The antibody Fv covered a patch of strands and adjoining loops on a thioesterase domain-containing protein from Alphaproteobacteria. This surface mixed basic and acidic side chains with exposed leucine and isoleucine.

Target sequence: MPSAQPDPAGPRVRASGCQQMVGFRIDLSHADGHARCHLDIGAQHLNSQDVLHGGIIAMVMDVACGNAASAYFDRQEHPPVVTVSLNTNYLAAVDRGRVTGIGRVTGGGRKLAYVNGELLHEDGTLIATATGVFKRHRLVR

Starting antibody: VH: EVQLQESGPSLVKPSQTLSLTCSVTGDSVSGGLWSWIRKFPGNKLEYMGYIDLSGYTDYHPSLKSRISITRDTSKNQYYLQLNSVTTEDTATYYCARGGAFYWGQGTSVTVSS VL: DIVLTQSPATLSVTPGDSVSLSCRASQSVGIFLHWYQQKSHESPRLLIKYASVLQSGIPSRFSGSGSGTDFTLSINSVETEDFGMYFCQQGDDYPRTFGGGTKLEIK

Here is the predicted structure of the unmutated complex.
């Protein structure tokens, strides 16, 4: 594996094939309790017009929002969640540098969490926003 | 186009609180990432900290006990407060968008009796 | 903290000379190294971002190279408006840090 930046929260769950292929990093270390997902943009993340692919944008926000929902349901156990919906608005194009998805829960109950997401470029550009619904999921073997 | 303008006192007495305002036009302070940077006499630059769109703040470790960065989205401004200043806080203070990609004009602050 | 060491501290040149300024990081910062110019009584101005990407509006006589720990800012055929301070800055890790600067002055 290429040299990856350390995950401050450590691996609580096996890194997924998607995470290994795309190279994002999950970050649960911030004092505000919001979940973050970092990505250093490389050529493999760009669309045919050489800007960050809309699917990658959505994925980074989905990971951040899902981890926020997981922590909301149980900060200790971090239960698995599934995305019910993620509505995204794409605001700006970027083609390089570090981007961070930020997810924060705005409401919920025992089984559902409502989450806001943003994707922020390190230069201050707001790349995209999202609203989503995440469901607490029991693993089925 | 994003523009940033610092304002506040040019002279502050030791032990007081330095309070500066950054007025932002051309972008919303509720989005993005907004920083404070200072330049000491002798051309040393120090990144003081930032506030991001979620309201999260992170500060230089040497300032953490006495710095506060806040914002007011209704005025489209963000603020620096630095408590218990000493003469070593004499510097030109800049607001910036992002890490340091876009800089304000700077405001000179002297800490003196 | 990542320490950035710029050299030389001062560089005296005649307009028309070509120059290179060095910035070395105490640990790898990948491509997350940016260059700024600050003229007397002005704010810093971004010249080069991500080691080698010329900022919009900056003359093409400026260029940047390097990755990891060793970075260079080059000015091809220095002009009189180029004299001033040059700073590198790393954006890879917090706290963000700046180099001590190189003063470019007329010989």
């Amino acid at each position: 594996m290429p040299s990856a930046q350390p995950d401050p929260a450590g691996p609580r769950v096996r890194a997924s094939g998607c995470q290994q292929m795309v190279g994002f990093r999950i970050d649960l270390s911030h004092a505000d309790g919001h979940a973050r997902c970092h990505l250093d943009i490389g050529a493999q993340h760009l669309n045919s017009q050489d800007v960050l692919h809309g699917g990658i944008i959505a994925m980074v926000m989905d990971v951040a929002c899902g981890n926020a929902a997981s922590a909301y349901f149980d900060r200790q156990e971090h239960p698995p969640v599934v995305t019910v919906s993620l509505n995204t608005n794409y605001l700006a194009a970027v083609d390089r540098g570090r981007v961070t998805g930020i997810g924060r829960v705005t409401g919920g109950g025992r089984k559902l969490a409502y989450v806001n997401g943003e994707l922020l470029h390190e230069d201050g550009t707001l790349i995209a926003t999202a609203t989503g619904v995440f469901k607490r999921h029991r693993l089925v073997r | 186009e994003v523009q940033l303008q610092e304002s506040g006192p040019s002279l502050v007495k030791p032990s007081q609180t330095l309070s500066l305002t950054c007025s932002v036009t051309g972008d919303s302070v509720s989005g993005g990432l907004w920083s404070w940077i200072r330049k000491f006499p002798g051309n040393k630059l120090e990144y003081m900290g930032y506030i991001d769109l979620s309201g999260y703040t992170d500060y230089h470790p040497s300032l953490k006990s006495r710095i506060s960065i806040t914002r007011d989205t209704s005025k489209n401004q963000y603020y620096l407060q630095l408590n218990s200043v000493t003469t070593e806080d004499t510097a030109t203070y800049y607001c910036a968008r992002g890490g340091a990609f876009y800089w304000g004009q700077g405001t000179s602050v002297t800490v003196s009796s | 903290d990542i320490v950035l060491t710029q050299s030389p501290a001062t560089l005296s040149v005649t307009p028309g000379d070509s120059v290179s300024l060095s910035c070395r990081a105490s640990q790898s910062v990948g491509i997350f190294l940016h260059w700024y110019q600050q003229k007397s009584h002005e704010s810093p101005r971004l010249l080069i971002k991500y080691a080698s990407v010329l900022q919009s509006g900056i003359p093409s006589r400026f260029s940047g190279s390097g990755s990891g720990t060793d970075f260079t800012l080059s000015i091809n055929s220095v002009e009189t408006e180029d004299f001033g301070m040059y700073f590198c800055q790393q954006g890879d890790d917090y706290p963000r840090t700046f180099g001590g600067g190189t003063k470019l002055e007329i010989k």

Residues are numbered sequentially along each chain, not by an antibody convention. Every structure and outcome here was computed rather than measured.

## Variant 1: heavy-chain Ser54

Threonine in place of heavy-chain Ser54 was predicted to boost binding. In CDR-H2, serine had hydrogen-bonded to target Arg36, whereas threonine rested against target Ile102. Heavy-chain Tyr56 also lost contact with target Arg36, and heavy-chain Arg97 its hydrogen bond to target Gly124. Nonpolar contact through the added methyl group may have outweighed these losses. The variant became the parent, the design on which further substitutions were made.

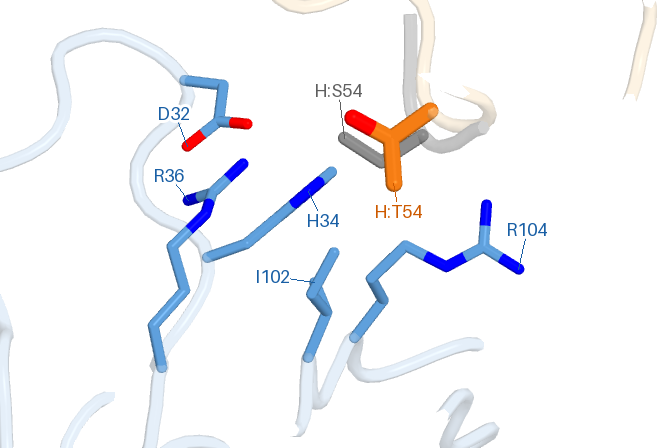
Threonine (orange) in place of heavy-chain Ser54 (gray), with target Arg36, Ile102 and Arg104 (blue). Here and below, any dashes link polar atoms that lie close in one sampled model; the description keeps to bonds found in a majority of the models.

## Variant 2: heavy-chain Leu53

Tyrosine in place of heavy-chain Leu53 was expected to lower affinity sharply. This CDR-H2 leucine had lain against target Glu118 and Leu120. The variant had no reliable bound structure, so crowding by the larger ring was only a possible cause. Leucine stayed.

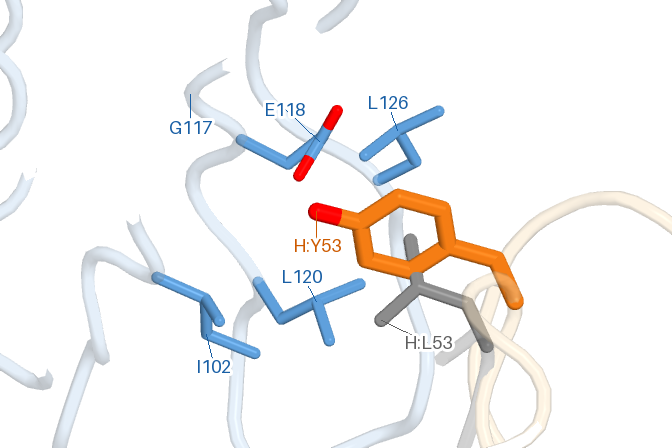
Tyrosine in place of heavy-chain Leu53, with target Glu118, Leu120 and Leu126.

## Variant 3: heavy-chain Tyr102

Relative to the parent, the variant with leucine in place of heavy-chain Tyr102 probably bound far worse. The tyrosine, in CDR-H3, had only grazed target Asp123, yet the variant could not be placed with confidence. So slight a contact did not explain the result. Tyrosine was kept.

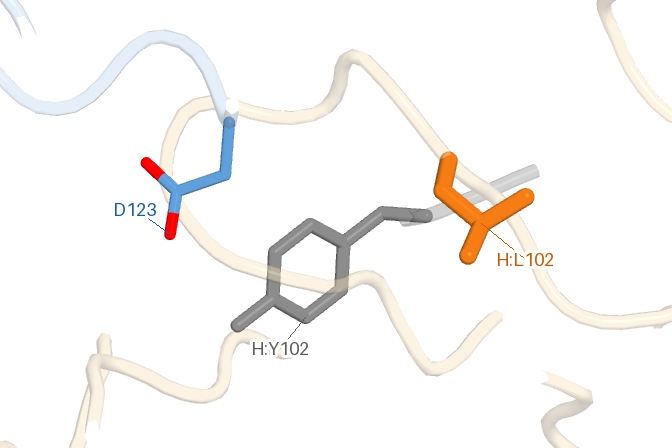
Leucine in place of heavy-chain Tyr102, with target Asp123.

## Variant 4: light-chain Gly91

According to the structural model, serine in place of light-chain Gly91 greatly decreased binding. This CDR-L3 glycine had brushed target Arg98 and Glu122, and serine gave no dependable complex. Perhaps even a small side chain lacked room or altered the loop's shape. The parent stood.

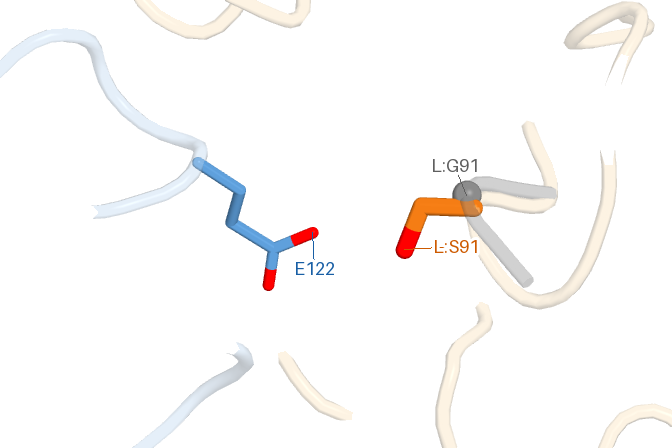
Serine in place of light-chain Gly91, laid onto the parent's pose, with target Glu122.

## Variant 5: three aromatic residues

Computationally, the binder with lysine in place of both heavy-chain Tyr102 and light-chain Phe32, and threonine in place of light-chain Tyr50, bound much less favorably than the parent. Light-chain Phe32 (CDR-L1) had covered target Asp40, Gly97, Arg98 and Glu122. Light-chain Tyr50 (CDR-L2) had lain across target Arg96, Gly97 and Glu122, hydrogen-bonding to the last, while heavy-chain Tyr102 had skimmed target Asp123. No convincing complex emerged. Losing broad ring surfaces plausibly hurt, but no single substitution could be blamed, and none was kept.

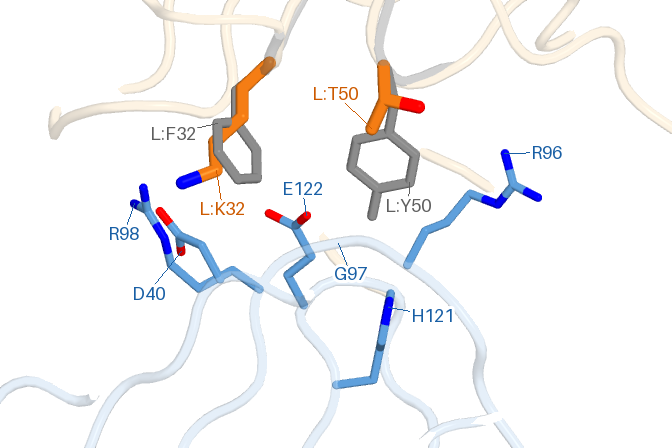
Lysine and threonine in place of light-chain Phe32 and Tyr50, laid onto the parent's pose, with target Arg96, Arg98 and Glu122.

## Variant 6: heavy-chain Gly31 and light-chain Asp93

The variant with arginine in place of heavy-chain Gly31 and leucine in place of light-chain Asp93 was predicted to perform better than the parent. Neither original residue had a steady target contact. The arginine reached from CDR-H1 to target Leu126, perhaps using its nonpolar stem, while the CDR-L3 leucine remained unengaged. Their contributions were not separated, and both were carried forward.

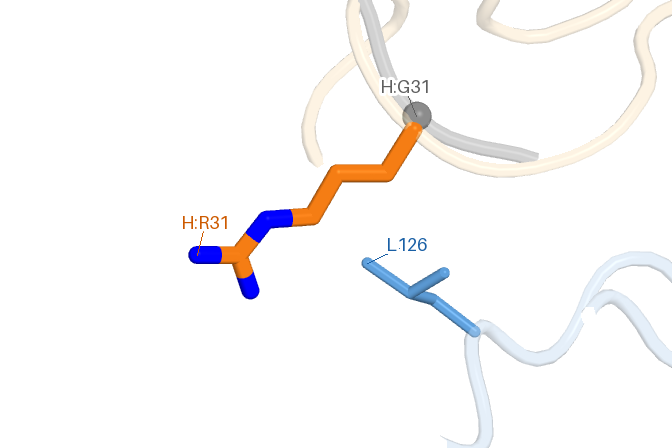
Arginine in place of heavy-chain Gly31, with target Leu126.

## Variant 7: rings in H2, H3 and L2

Arginine in place of both heavy-chain Tyr56 and Phe101, with leucine in place of light-chain Tyr50, greatly reduced predicted binding. Heavy-chain Tyr56 had leaned on target His30 and Asp32, and heavy-chain Phe101 on target Asp123. Arginines near aspartates might seem attractive, but no trustworthy complex formed. Three rings were gone, and leucine could not reproduce the light-chain hydrogen bond to target Glu122. The set was dropped.

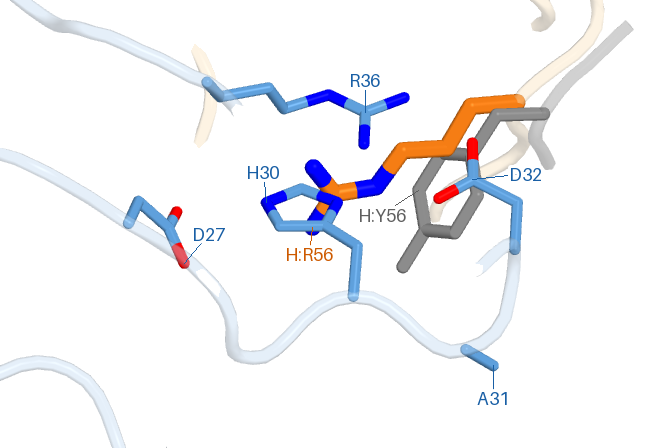
Arginine in place of heavy-chain Tyr56, laid onto the parent's pose, with target His30, Asp32 and Arg36.

## Variant 8: positions in H3, L1 and L2

Leucine in place of heavy-chain Gly99, serine in place of light-chain Ile31 and aspartate in place of light-chain Ser52 were together expected to raise affinity. The leucine kept glycine's backbone hydrogen bond to target Glu122 and added packing against it. Both light-chain positions, previously without steady contacts, now reached target Arg96: serine lightly, aspartate through a salt bridge. Heavy-chain Leu33 also met target Glu122, and light-chain Tyr50 gained a backbone hydrogen bond to target Arg96. Packing and charge pairing may both have helped. All three entered the parent.

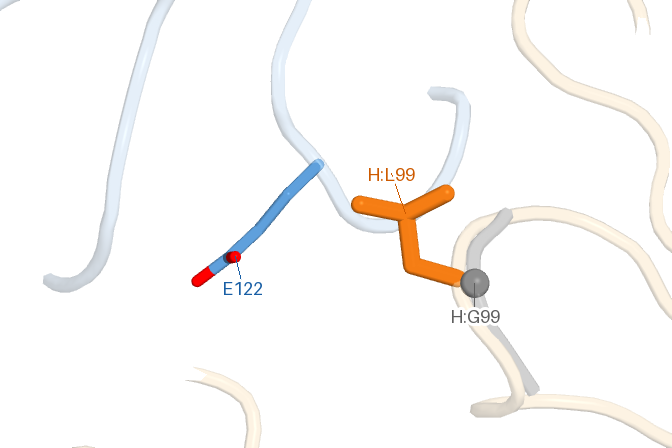
Leucine in place of heavy-chain Gly99, with target Glu122.

## Variant 9: heavy-chain Gly32

With methionine in place of heavy-chain Gly32, the antibody probably bound far worse than the parent. The CDR-H1 glycine had lightly touched target Leu120 and Gly124, and methionine pressed against the latter. Heavy-chain Arg97 traded contact with target Gly124 for a hydrogen bond to target Thr125, while heavy-chain Arg31 and Leu33 lost target Leu126 and Glu122, respectively. The added bulk apparently dislodged its neighbors, and glycine stayed.

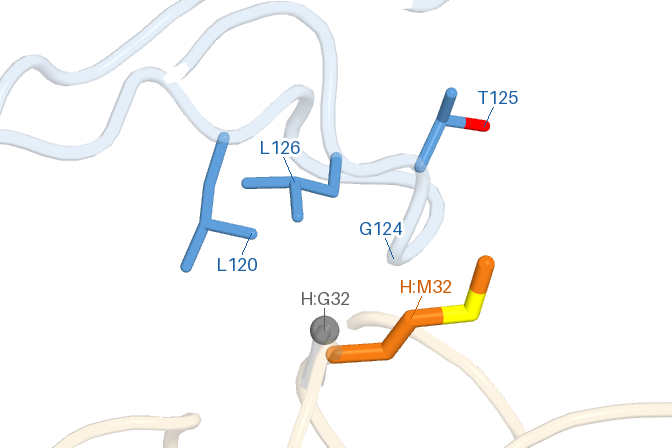
Methionine in place of heavy-chain Gly32, with target Leu120, Gly124 and Leu126.

## Variant 10: light-chain Arg96

In the structural model, proline in place of light-chain Arg96 increased binding. This CDR-L3 arginine had held a positive charge near target Arg98, whereas proline made no steady contact. Relief of repulsion was a likely reason, even though heavy-chain Leu33 lost contact with target Glu122 and light-chain Tyr50 lost its backbone hydrogen bond to target Arg96. Proline was carried forward.

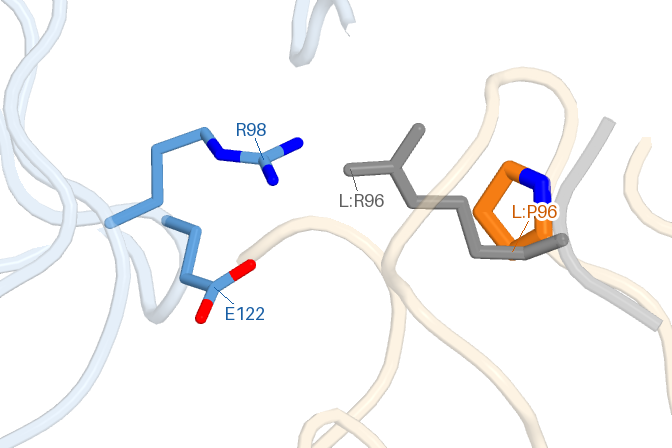
Proline in place of light-chain Arg96, with target Arg98 and Glu122.

## Variant 11: light-chain Phe32

Computationally, the binder carrying isoleucine in place of light-chain Phe32 bound much less favorably than the parent. The ring's spread over target Asp40, Gly97, Arg98 and Glu122 shrank to a glancing contact with Glu122, against which heavy-chain Leu99 also stopped packing. Being hydrophobic was apparently insufficient without a broad, flat face. Phenylalanine was retained.

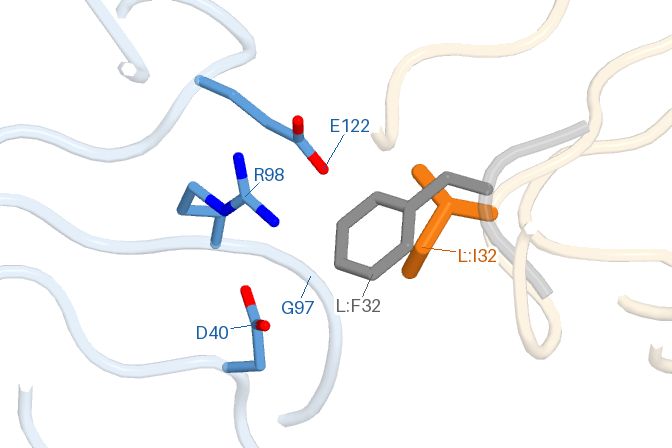
Isoleucine in place of light-chain Phe32, with target Asp40, Gly97, Arg98 and Glu122.

## Variant 12: heavy-chain Asp52

The variant with serine in place of heavy-chain Asp52 was predicted to perform far worse than the parent. A salt bridge from CDR-H2 to target Arg36 gave way to a hydrogen bond with target Glu118, and the antibody shifted. Nearby heavy-chain residues found new contacts with target Glu118, Gly124 and Leu126, but heavy-chain Thr54 left target Ile102, heavy-chain Tyr56 left target His30, and light-chain Asp52 lost its bridge to target Arg96. The heavy-chain aspartate seemed to anchor the whole orientation, and it stayed.

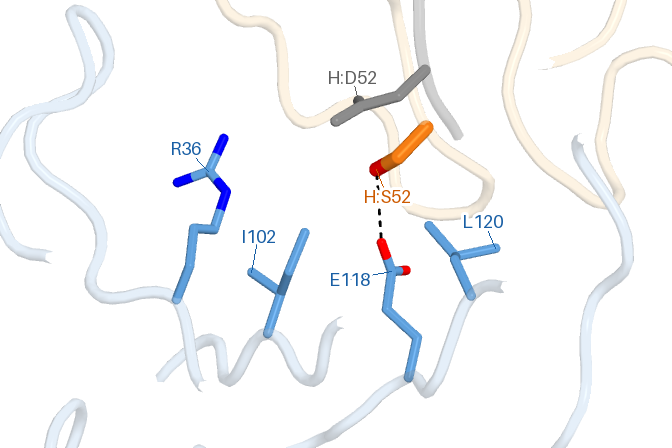
Serine in place of heavy-chain Asp52, with target Arg36 and Glu118.

## Variant 13: heavy-chain Thr54

Leucine in place of heavy-chain Thr54 did not appreciably alter predicted binding. Threonine by now touched target Ile102 and Arg104, and leucine did likewise. Taken with the original serine, this suggested that some nonpolar surface helped here but more added little. Threonine remained.

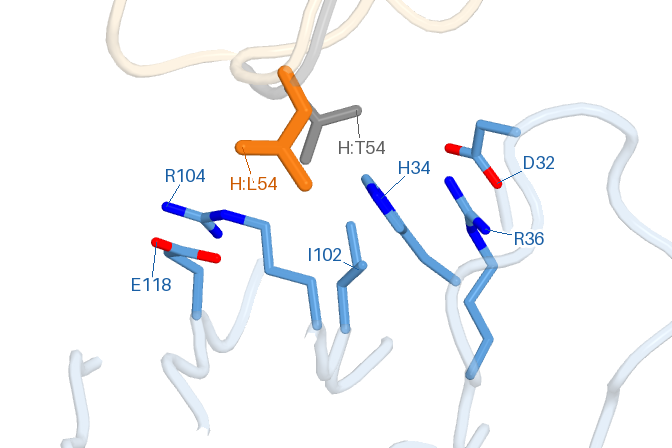
Leucine in place of heavy-chain Thr54, with target Ile102 and Arg104.

## Variant 14: heavy-chain Gly98

Leucine in place of heavy-chain Gly98 was expected to lower affinity steeply. This CDR-H3 glycine had skirted target Glu122, Asp123 and Gly124, and the variant found no reliable placement. Unlike heavy-chain position 99, this site may have lacked space or needed glycine's backbone freedom. The parent was unchanged.

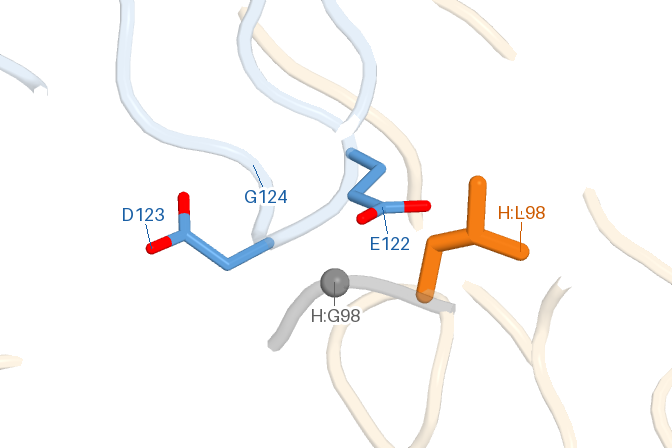
Leucine in place of heavy-chain Gly98, with target Glu122, Asp123 and Gly124.

## Variant 15: heavy-chain Arg31 and light-chain Tyr50

With tyrosine in place of heavy-chain Arg31 and threonine in place of light-chain Tyr50, the antibody probably bound far worse than the parent. The arginine had met target Leu126, and the light-chain tyrosine target Arg96, Gly97 and Glu122. Threonine was perhaps too short to span that site, but the new complex was uncertain and either change could have been responsible. Neither was kept.

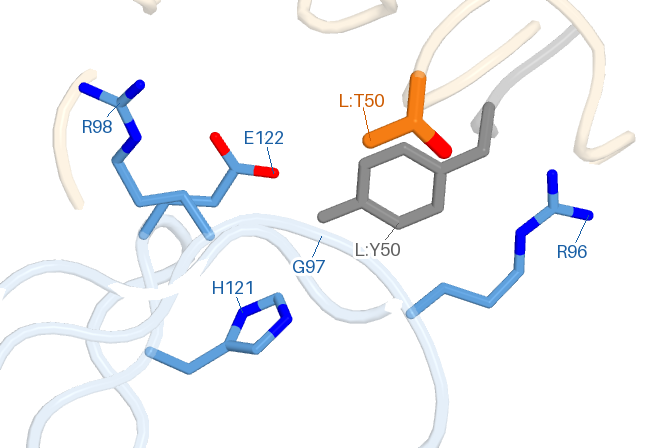
Threonine in place of light-chain Tyr50, with target Arg96, Gly97 and Glu122.

## Variant 16: rings in H2, L1 and L2

According to the model, glutamine in place of heavy-chain Tyr50, arginine in place of light-chain Phe32 and aspartate in place of light-chain Tyr50 greatly decreased binding. Heavy-chain Tyr50 had rested on target Met1 and hydrogen-bonded to its backbone. The light-chain substitutions put charges where rings had met the like-charged target Arg98 and Glu122. Repulsion and lost packing were both plausible, though no credible complex emerged to show either. The parent was retained.

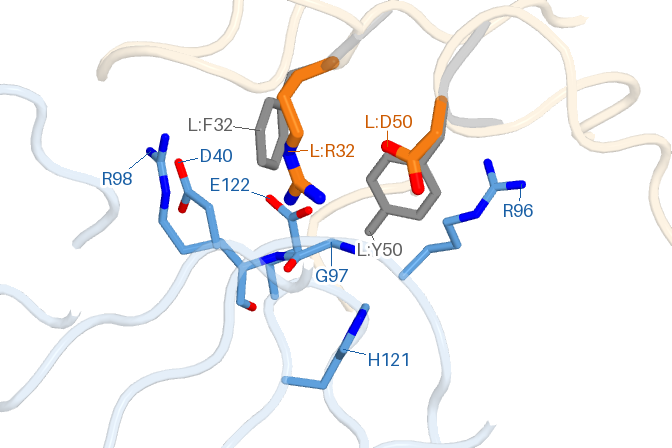
Arginine and aspartate in place of light-chain Phe32 and Tyr50, laid onto the parent's pose, with target Arg96, Arg98 and Glu122.

## The resulting design

Variant 10 was the best overall, with a confidently modelled interface and far better predicted binding than the start. It carried heavy-chain Arg31, Thr54 and Leu99, and light-chain Ser31, Asp52, Leu93 and Pro96.

Final antibody: VH: EVQLQESGPSLVKPSQTLSLTCSVTGDSVSRGLWSWIRKFPGNKLEYMGYIDLTGYTDYHPSLKSRISITRDTSKNQYYLQLNSVTTEDTATYYCARGLAFYWGQGTSVTVSS VL: DIVLTQSPATLSVTPGDSVSLSCRASQSVGSFLHWYQQKSHESPRLLIKYADVLQSGIPSRFSGSGSGTDFTLSINSVETEDFGMYFCQQGDLYPPTFGGGTKLEIK

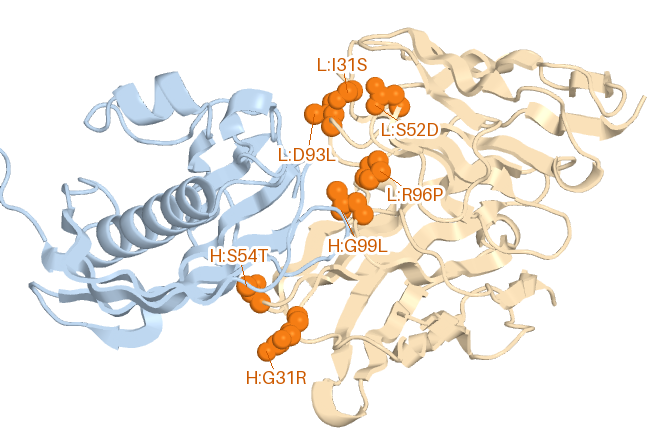
The final complex, with the target pale blue, the antibody pale orange and the substituted side chains as orange spheres.

The predictions favored acidic partners for the target's arginines: heavy-chain Asp52 for target Arg36, light-chain Asp52 for target Arg96, and light-chain Asp92 for target Arg98, although only the first was tested alone. They favored aromatic cover around target Gly97 and Glu122, clearly from light-chain Phe32 and probably from light-chain Tyr50, which was only changed in combination. On the heavy chain, they preferred leucine to tyrosine at 53 and threonine or leucine at 54, while Arg31 and Leu99 added contacts as parts of favorable sets. They argued against a positive charge beside target Arg98, removing several interface rings together, exchanging heavy-chain Tyr102 for leucine, and enlarging heavy-chain Gly32, heavy-chain Gly98 or light-chain Gly91.